# Side-chain substitutions in a minibinder against an oyster C-type lectin domain

The target was a C-type lectin domain-containing protein from the oyster family, Ostreidae, and the sequence used may represent a single domain of it. The binder was a 71-residue minibinder with a short strand followed by two helices.

Target sequence: MTSGYRYCQRYEILHQNPRVRTWEDAYNECRRKGMSLLKVDNMAEDAFLRTFVDRENPGYNSDGWFIGGIYSNGRWTWSDGSPMIYQNFPGGNGFTSMAQEVTNYAFIMKRGYEWGYVSSLGTQRMGYICESTRC

Starting binder sequence: SNNPDTITINKELFLKKAKEFAKGKKKIIEAHKKGEITKEEMEKKIEELFDKTYDKLMKENKELQEEEKKQ

The two are predicted to dock like this:
Amino acid sequence: MTSGYRYCQRYEILHQNPRVRTWEDAYNECRRKGMSLLKVDNMAEDAFLRTFVDRENPGYNSDGWFIGGIYSNGRWTWSDGSPMIYQNFPGGNGFTSMAQEVTNYAFIMKRGYEWGYVSSLGTQRMGYICESTRC
Amino acid sequence: SNNPDTITINKELFLKKAKEFAKGKKKIIEAHKKGEITKEEMEKKIEELFDKTYDKLMKENKELQEEEKKQ
Repeated sequence: MTSGYRYCQRYEILHQNPRVRTWEDAYNECRRKGMSLLKVDNMAEDAFLRTFVDRENPGYNSDGWFIGGIYSNGRWTWSDGSPMIYQNFPGGNGFTSMAQEVTNYAFIMKRGYEWGYVSSLGTQRMGYICESTRC
Repeated sequence: SNNPDTITINKELFLKKAKEFAKGKKKIIEAHKKGEITKEEMEKKIEELFDKTYDKLMKENKELQEEEKKQ
């Protein structure tokens, strides 16, 4: 019941970690801290967050930050298994013909107004955002 | 952690500022739609609103961090 308890519920924004080369690496780093990759629940949160992270890393056009979105079995879900109700992918669905056969992961694009996604089959140099799941 | 590449923000505070920003941004966009300001004025006002909101967030977040250290 102190200010320390109130600060326990937090976001941690990481711009780069040389040990993180995949979404799974980022996911595991958040889990190591007792956290999870970010769920973005609504437009207000999304819009403010995108502008906030873009300010923190100006000048990178292709870099982004992994969030907790997973595409598999024909749909997007958050890493906790909950349905991804709010989405901000290009074209409104984050769908590609390739995504149906291979898991894809969501990220917030540097200097973008929409989310991007990448295949699970490659490596990417991304930041990532953890959030606390409970205190 | 004390990772220099890590930025830590109180979640409740961040979400409160996000709601405030969204409300202010909506008003600015409506003013443009009504023809009260140009597109350039709208973009500038939104940027200024974000800067103000960001500064308040970071100040209040730092105050929470300092209170935690006293505990």

The site had two main parts: a target strand running from R10 to L14, and a target helix presenting F48, L49, T51 and F52, with the charged R55 and E56 at one end. The binder paired its own strand with the first and laid both helices against the second.

All structures and binding outcomes described here were computed predictions, not measurements. Each step made one substitution in the best design up to that point, called the reference.

## 1. A18F

With A18F, the modelled complex seemed more loosely bound than the starting design. A18, in the binder's first helix, had rested against target F48. Phenylalanine kept that contact and reached target A44 and E45, but binder L15 lost touch with E45 and binder K17 with F48. The large ring probably gained its contacts by crowding its neighbours, and alanine was retained.

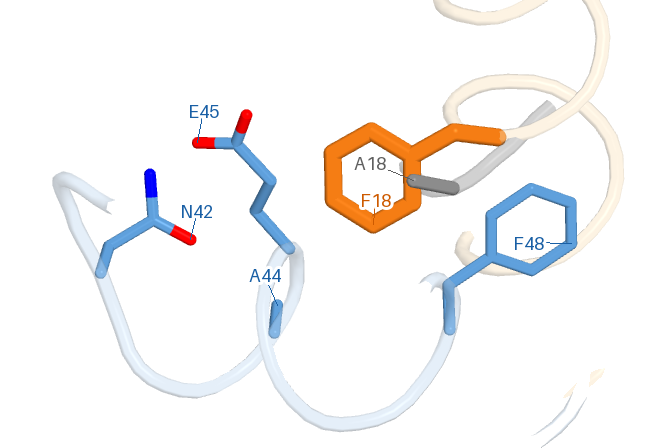
A18F is shown with the old side chain in gray, the new one in orange, and target N42, A44, E45 and F48 in blue. Each close-up shows one of several predicted models, with close polar atoms joined by dashes; the discussion ignores those that don't recur across predictions.

## 2. F50L

Predicted binding strength for the F50L variant was lower than for the reference. From the second helix, binder F50 had spanned target F48, T51, F52 and R55, whereas leucine reached only F48 and T51. Binder I7 picked up a contact with F52, but this apparently did not replace the coverage of the broad aromatic ring. The substitution was dropped.

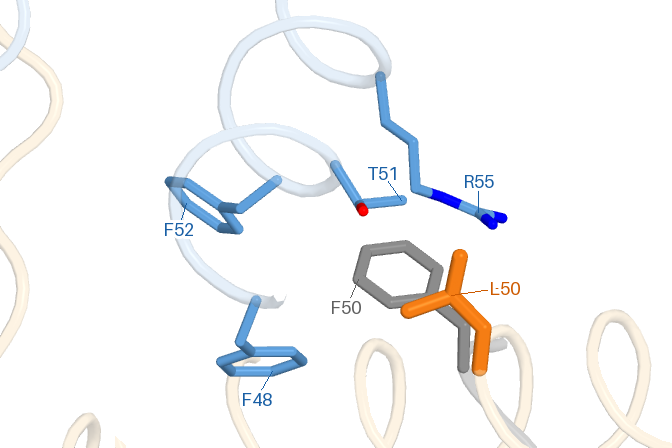
F50L is shown with target F48, T51, F52 and R55.

## 3. I7Y

Relative to the reference, I7Y made the design a poorer binder in the prediction. Both residues at this strand position formed a backbone hydrogen bond with target I13 and touched target E56, and tyrosine also met target H15. The contacts did not explain the decline, although the branched isoleucine may have supported the strand's shape better. I7 stayed.

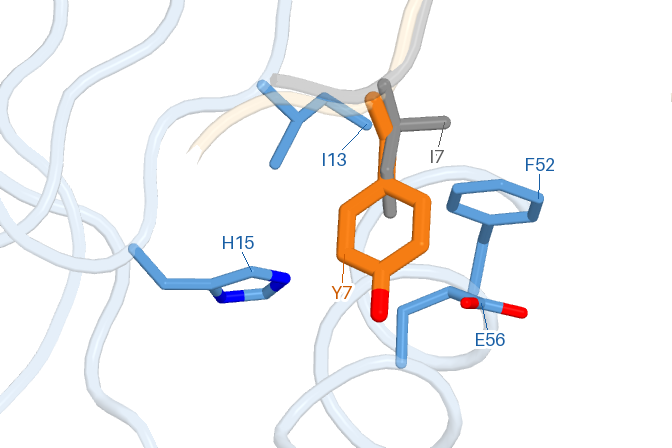
I7Y appears beside target I13, H15, F52 and E56.

## 4. K11E

The prediction for K11E placed it far below the reference. Binder K11, at the start of the first helix, had made a backbone hydrogen bond with target Q9, lain along Q9, R10 and Y11, and formed a salt bridge with target E131. The variant could not be placed reliably on the target, so its contacts were unknown. Reversing the charge plausibly turned attraction to E131 into repulsion, and lysine was kept.

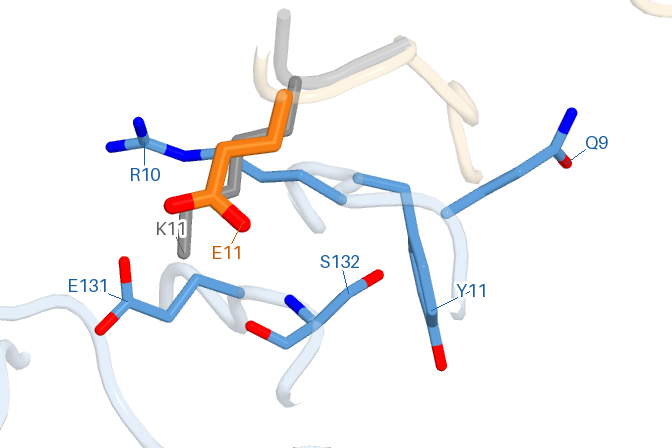
K11E is drawn with target Q9, R10, Y11, E131 and S132.

## 5. Y54W

With Y54W in place, predicted binding fell sharply. Binder Y54, in the second helix, had lain against target F52 and R55 while hydrogen bonding to target E56. Tryptophan touched F52 and E56 but lost both the hydrogen bond and the R55 contact. New contacts from binder I7 to target F52 and from binder L64 to target Y7 did not compensate. The bulkier ring probably could not aim its donor group at E56, and it was not adopted.

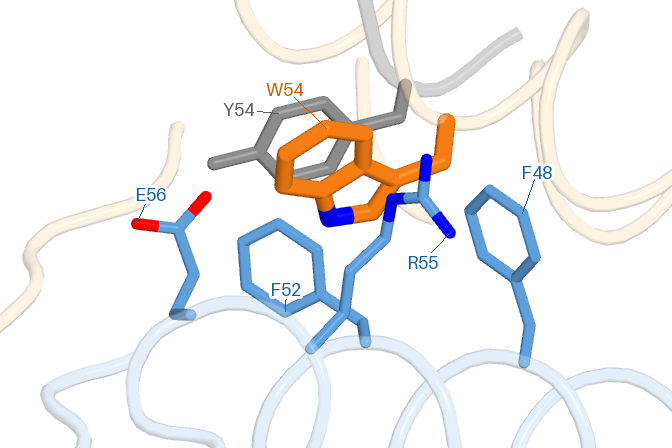
Y54W is shown with target F48, F52, R55 and E56.

## 6. T8Y

With T8Y, the computed complex appeared less tightly bound. T8, in the binder's strand, had contacted target Y7, R10 and E12, and its backbone had hydrogen bonded to that same Y7. The new tyrosine kept only R10 and E12. A compact side chain seemed to fit this part of the strand pairing better, so threonine remained.

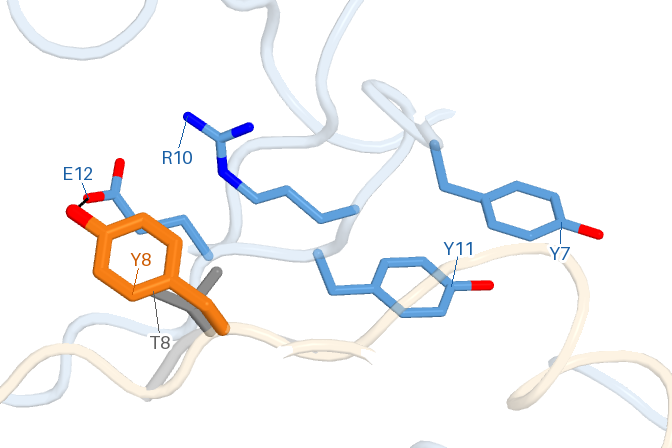
T8Y appears with target Y7, R10, Y11 and E12.

## 7. F50Y

Binding strength for the F50Y variant was predicted to be lower than for the reference. Although tyrosine added only a hydroxyl, it lost target F48, F52 and R55 and held on to T51 alone. A hydroxyl is costly to bury without a partner, which may have pushed the ring out of its seat. F50 was again retained.

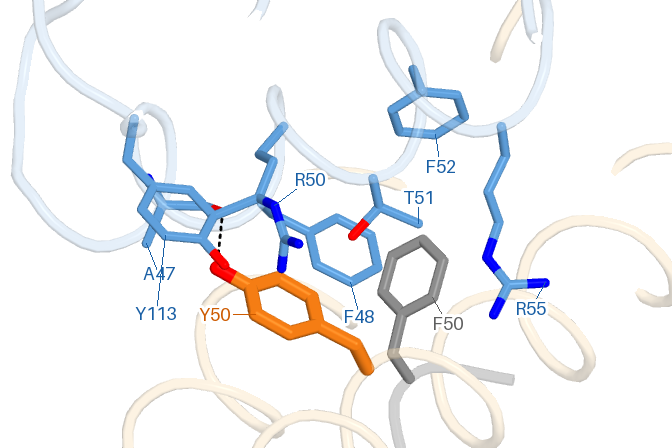
F50Y is shown among target residues including F48, T51, F52 and R55.

## 8. H32E

Relative to the reference, H32E gave a roughly equivalent binder in the prediction. Neither histidine nor glutamate at this first-helix position made a lasting contact with the target, which probably explained why the added charge was tolerated. Binder I7 gained a contact with target F52 without evident benefit, and the reference was unchanged.

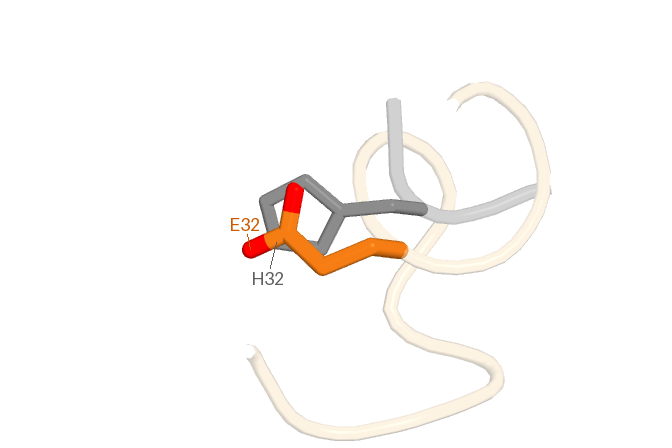
H32E is shown with no target residue near enough to draw.

## 9. Y54Q

Modelling Y54Q against the target placed it below the reference. Glutamine preserved the hydrogen bond to target E56 and the contact with F52, but no longer met R55. The setback was smaller than with tryptophan, which had lost the hydrogen bond too. Together, the variants suggested that both the ring and the hydroxyl of binder Y54 contributed, and it stayed.

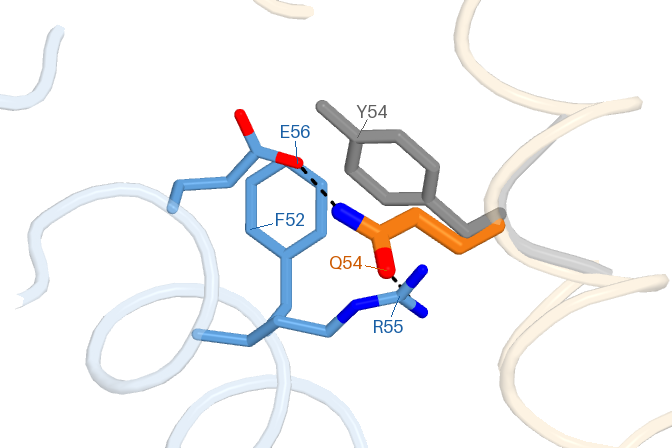
Y54Q is drawn beside target F52, R55 and E56.

## 10. Q65N

With Q65N in place, computed binding fell. Binder Q65, late in the second helix, had lain against target Y7 and hydrogen bonded to it. Asparagine offered the same amide on a chain one carbon shorter and made no persistent target contact, probably for lack of reach. Glutamine was kept.

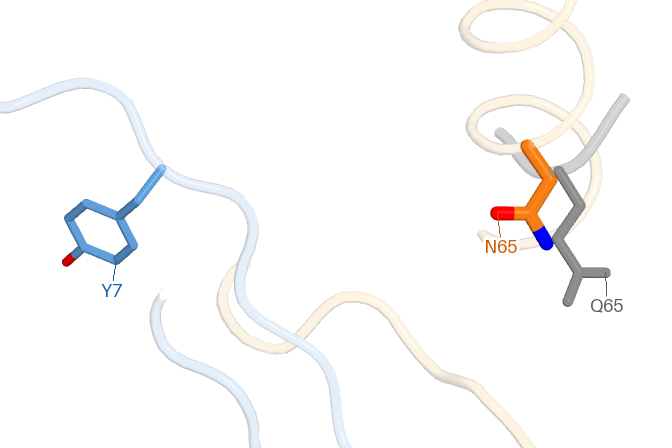
Q65N is shown with target Y7.

## 11. E67Q

With E67Q, the modelled complex seemed more tightly bound. This position, near the end of the binder's second helix, had no stable target contact before or after, so the contacts did not account for the gain. Removing a negative charge might have helped the helix end or altered longer-range electrostatics. The variant became the reference.

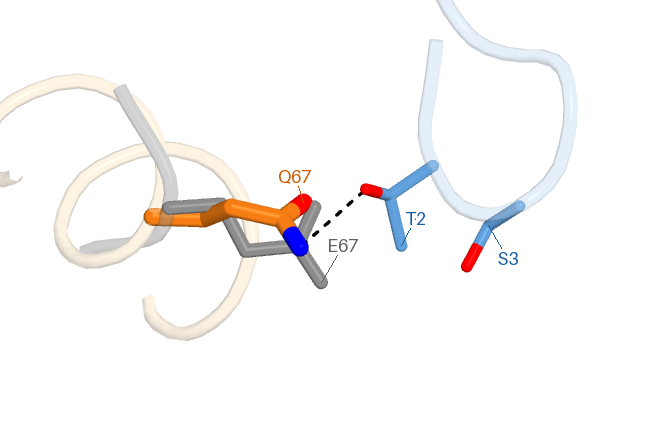
E67Q appears with target T2 and S3.

## 12. F21Y

Predicted binding strength for the F21Y variant was higher than for the reference. Both rings at this first-helix position rested against target F48, and no new hydrogen bond appeared to explain the improvement. One possibility was that the ring lay at the rim of the interface, where a hydroxyl could face water while the aromatic contact survived. F21Y was carried forward with E67Q.

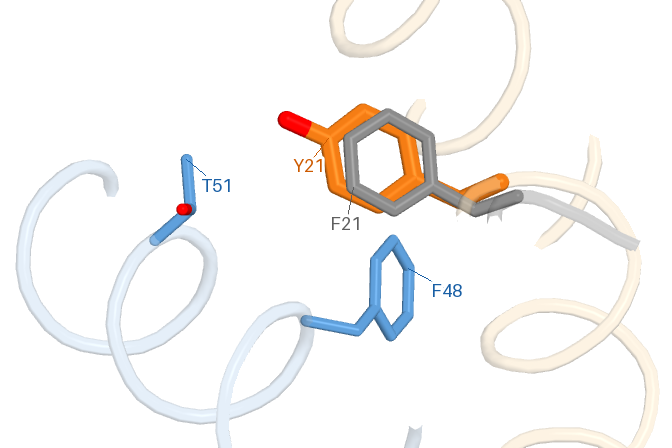
F21Y is shown beside target F48 and T51.

## 13. L64I

Relative to the reference, L64I left the design about as good a binder in the prediction. Leucine and isoleucine at this second-helix position both touched target Y5, suggesting that this peripheral contact accepted either nonpolar shape. The reference kept leucine.

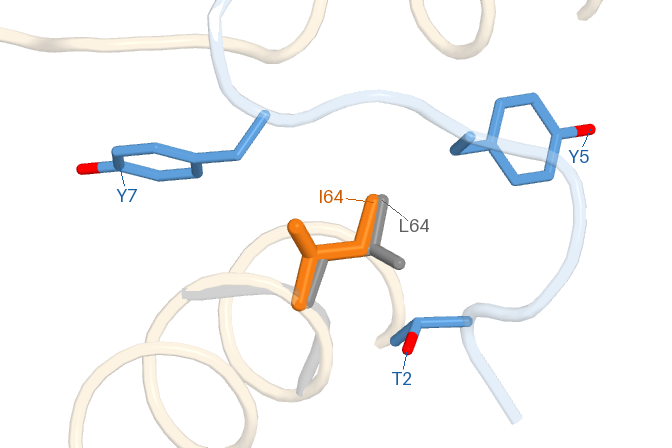
L64I is drawn with target T2, Y5 and Y7.

## 14. T53I

The prediction for T53I placed it above the reference. Binder position 53, in the second helix, contacted target F48 both before and after. Isoleucine kept the branched shape of threonine while replacing its hydroxyl with hydrocarbon. That probably made a better match for the nonpolar ring, and it may also have steadied the helix. T53I joined F21Y and E67Q in the reference.

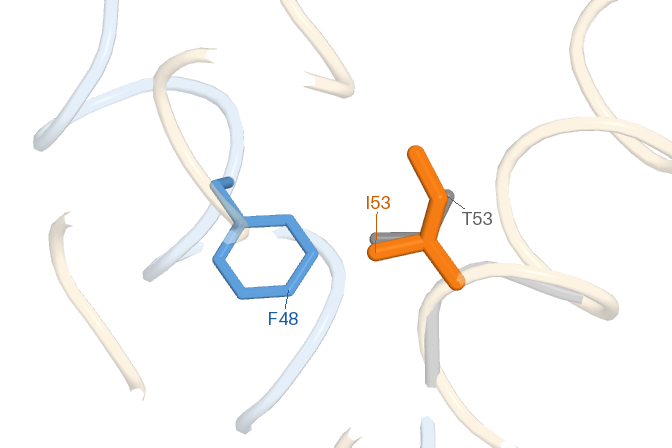
T53I is shown against target F48.

## 15. F50L

With F50L in place on the F21Y/T53I/E67Q reference, predicted binding fell steeply. This time leucine kept target F48, T51 and R55, but it again lost F52, and binder F14 lost that contact as well. A new salt bridge between binder E47 and target R55 did not make up the difference. Every replacement of F50 had given up its contact with F52, making that loss a likely common cause. The substitution was discarded.

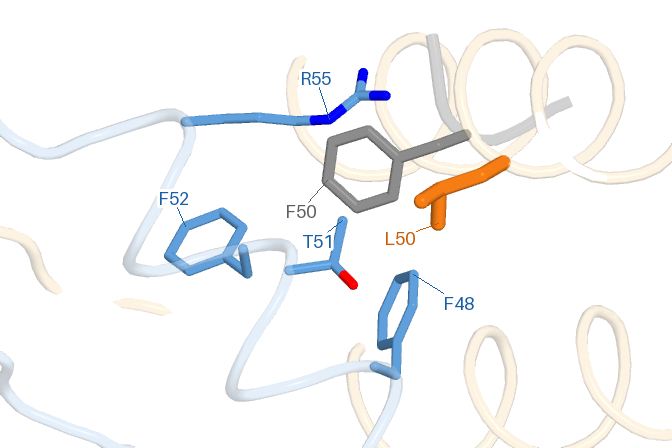
F50L appears with target F48, T51, F52 and R55.

## 16. I9K

With I9K, the complex was predicted to be far more loosely bound. Binder I9 had linked the two parts of the site, its backbone hydrogen bonding to target Y11 and its side chain resting on target F52. No dependable binding arrangement emerged for the variant. Lysine would probably have forced a charge into a nonpolar cluster, and isoleucine was retained.

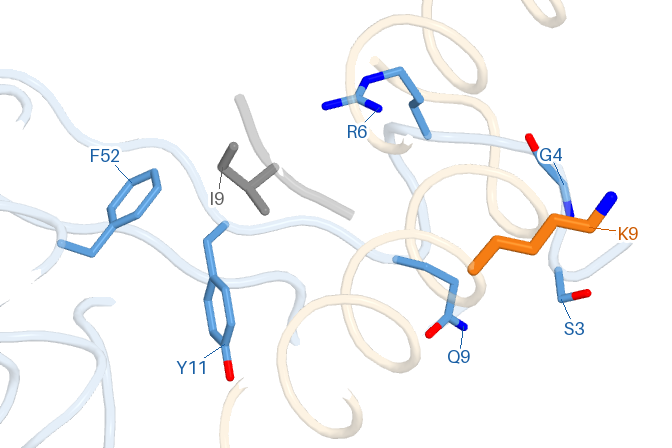
The I9K variant is laid onto the earlier design's pose, with target residues including Q9, Y11 and F52.

## The resulting design

The best design overall was F21Y/T53I/E67Q. It was predicted to bind far better than the starting design, and its interface was modelled with confidence.

Final binder sequence: SNNPDTITINKELFLKKAKEYAKGKKKIIEAHKKGEITKEEMEKKIEELFDKIYDKLMKENKELQEQEKKQ

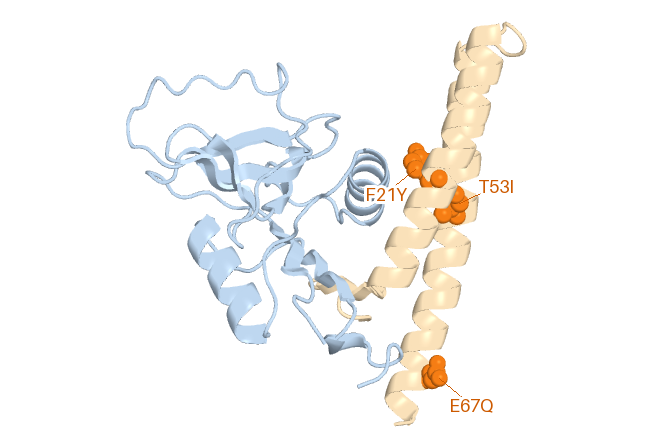
The whole final complex is shown with the target in pale blue, the binder in pale orange, and the side chains that differ from the start as orange spheres.

## What this target wants from a binder

Along the target strand, the predictions favored backbone pairing through binder I7 and I9, with compact, branched side chains at positions 7 and 8 and a nonpolar one at 9. Just beyond, they favored a positive charge at binder position 11, opposite target E131.

Over the target helix, they favored a largely nonpolar cover for F48 and F52, supplied by binder residues including F14, A18, Y21, F50, I53, Y54, L57 and M58. Among the side chains compared, the preferences were small alanine at 18, tyrosine at 21, phenylalanine at 50, isoleucine at 53, and a tyrosine at 54 able to hydrogen bond to target E56. Glutamine was preferred at binder positions 65 and 67, although neither was among the final model's interface contacts.

The predictions argued most strongly against lysine at binder position 9, charge reversal at 11, tryptophan at 54 and leucine at 50. They also disfavored large aromatic rings at 7, 8 and 18, even where those rings reached additional target residues.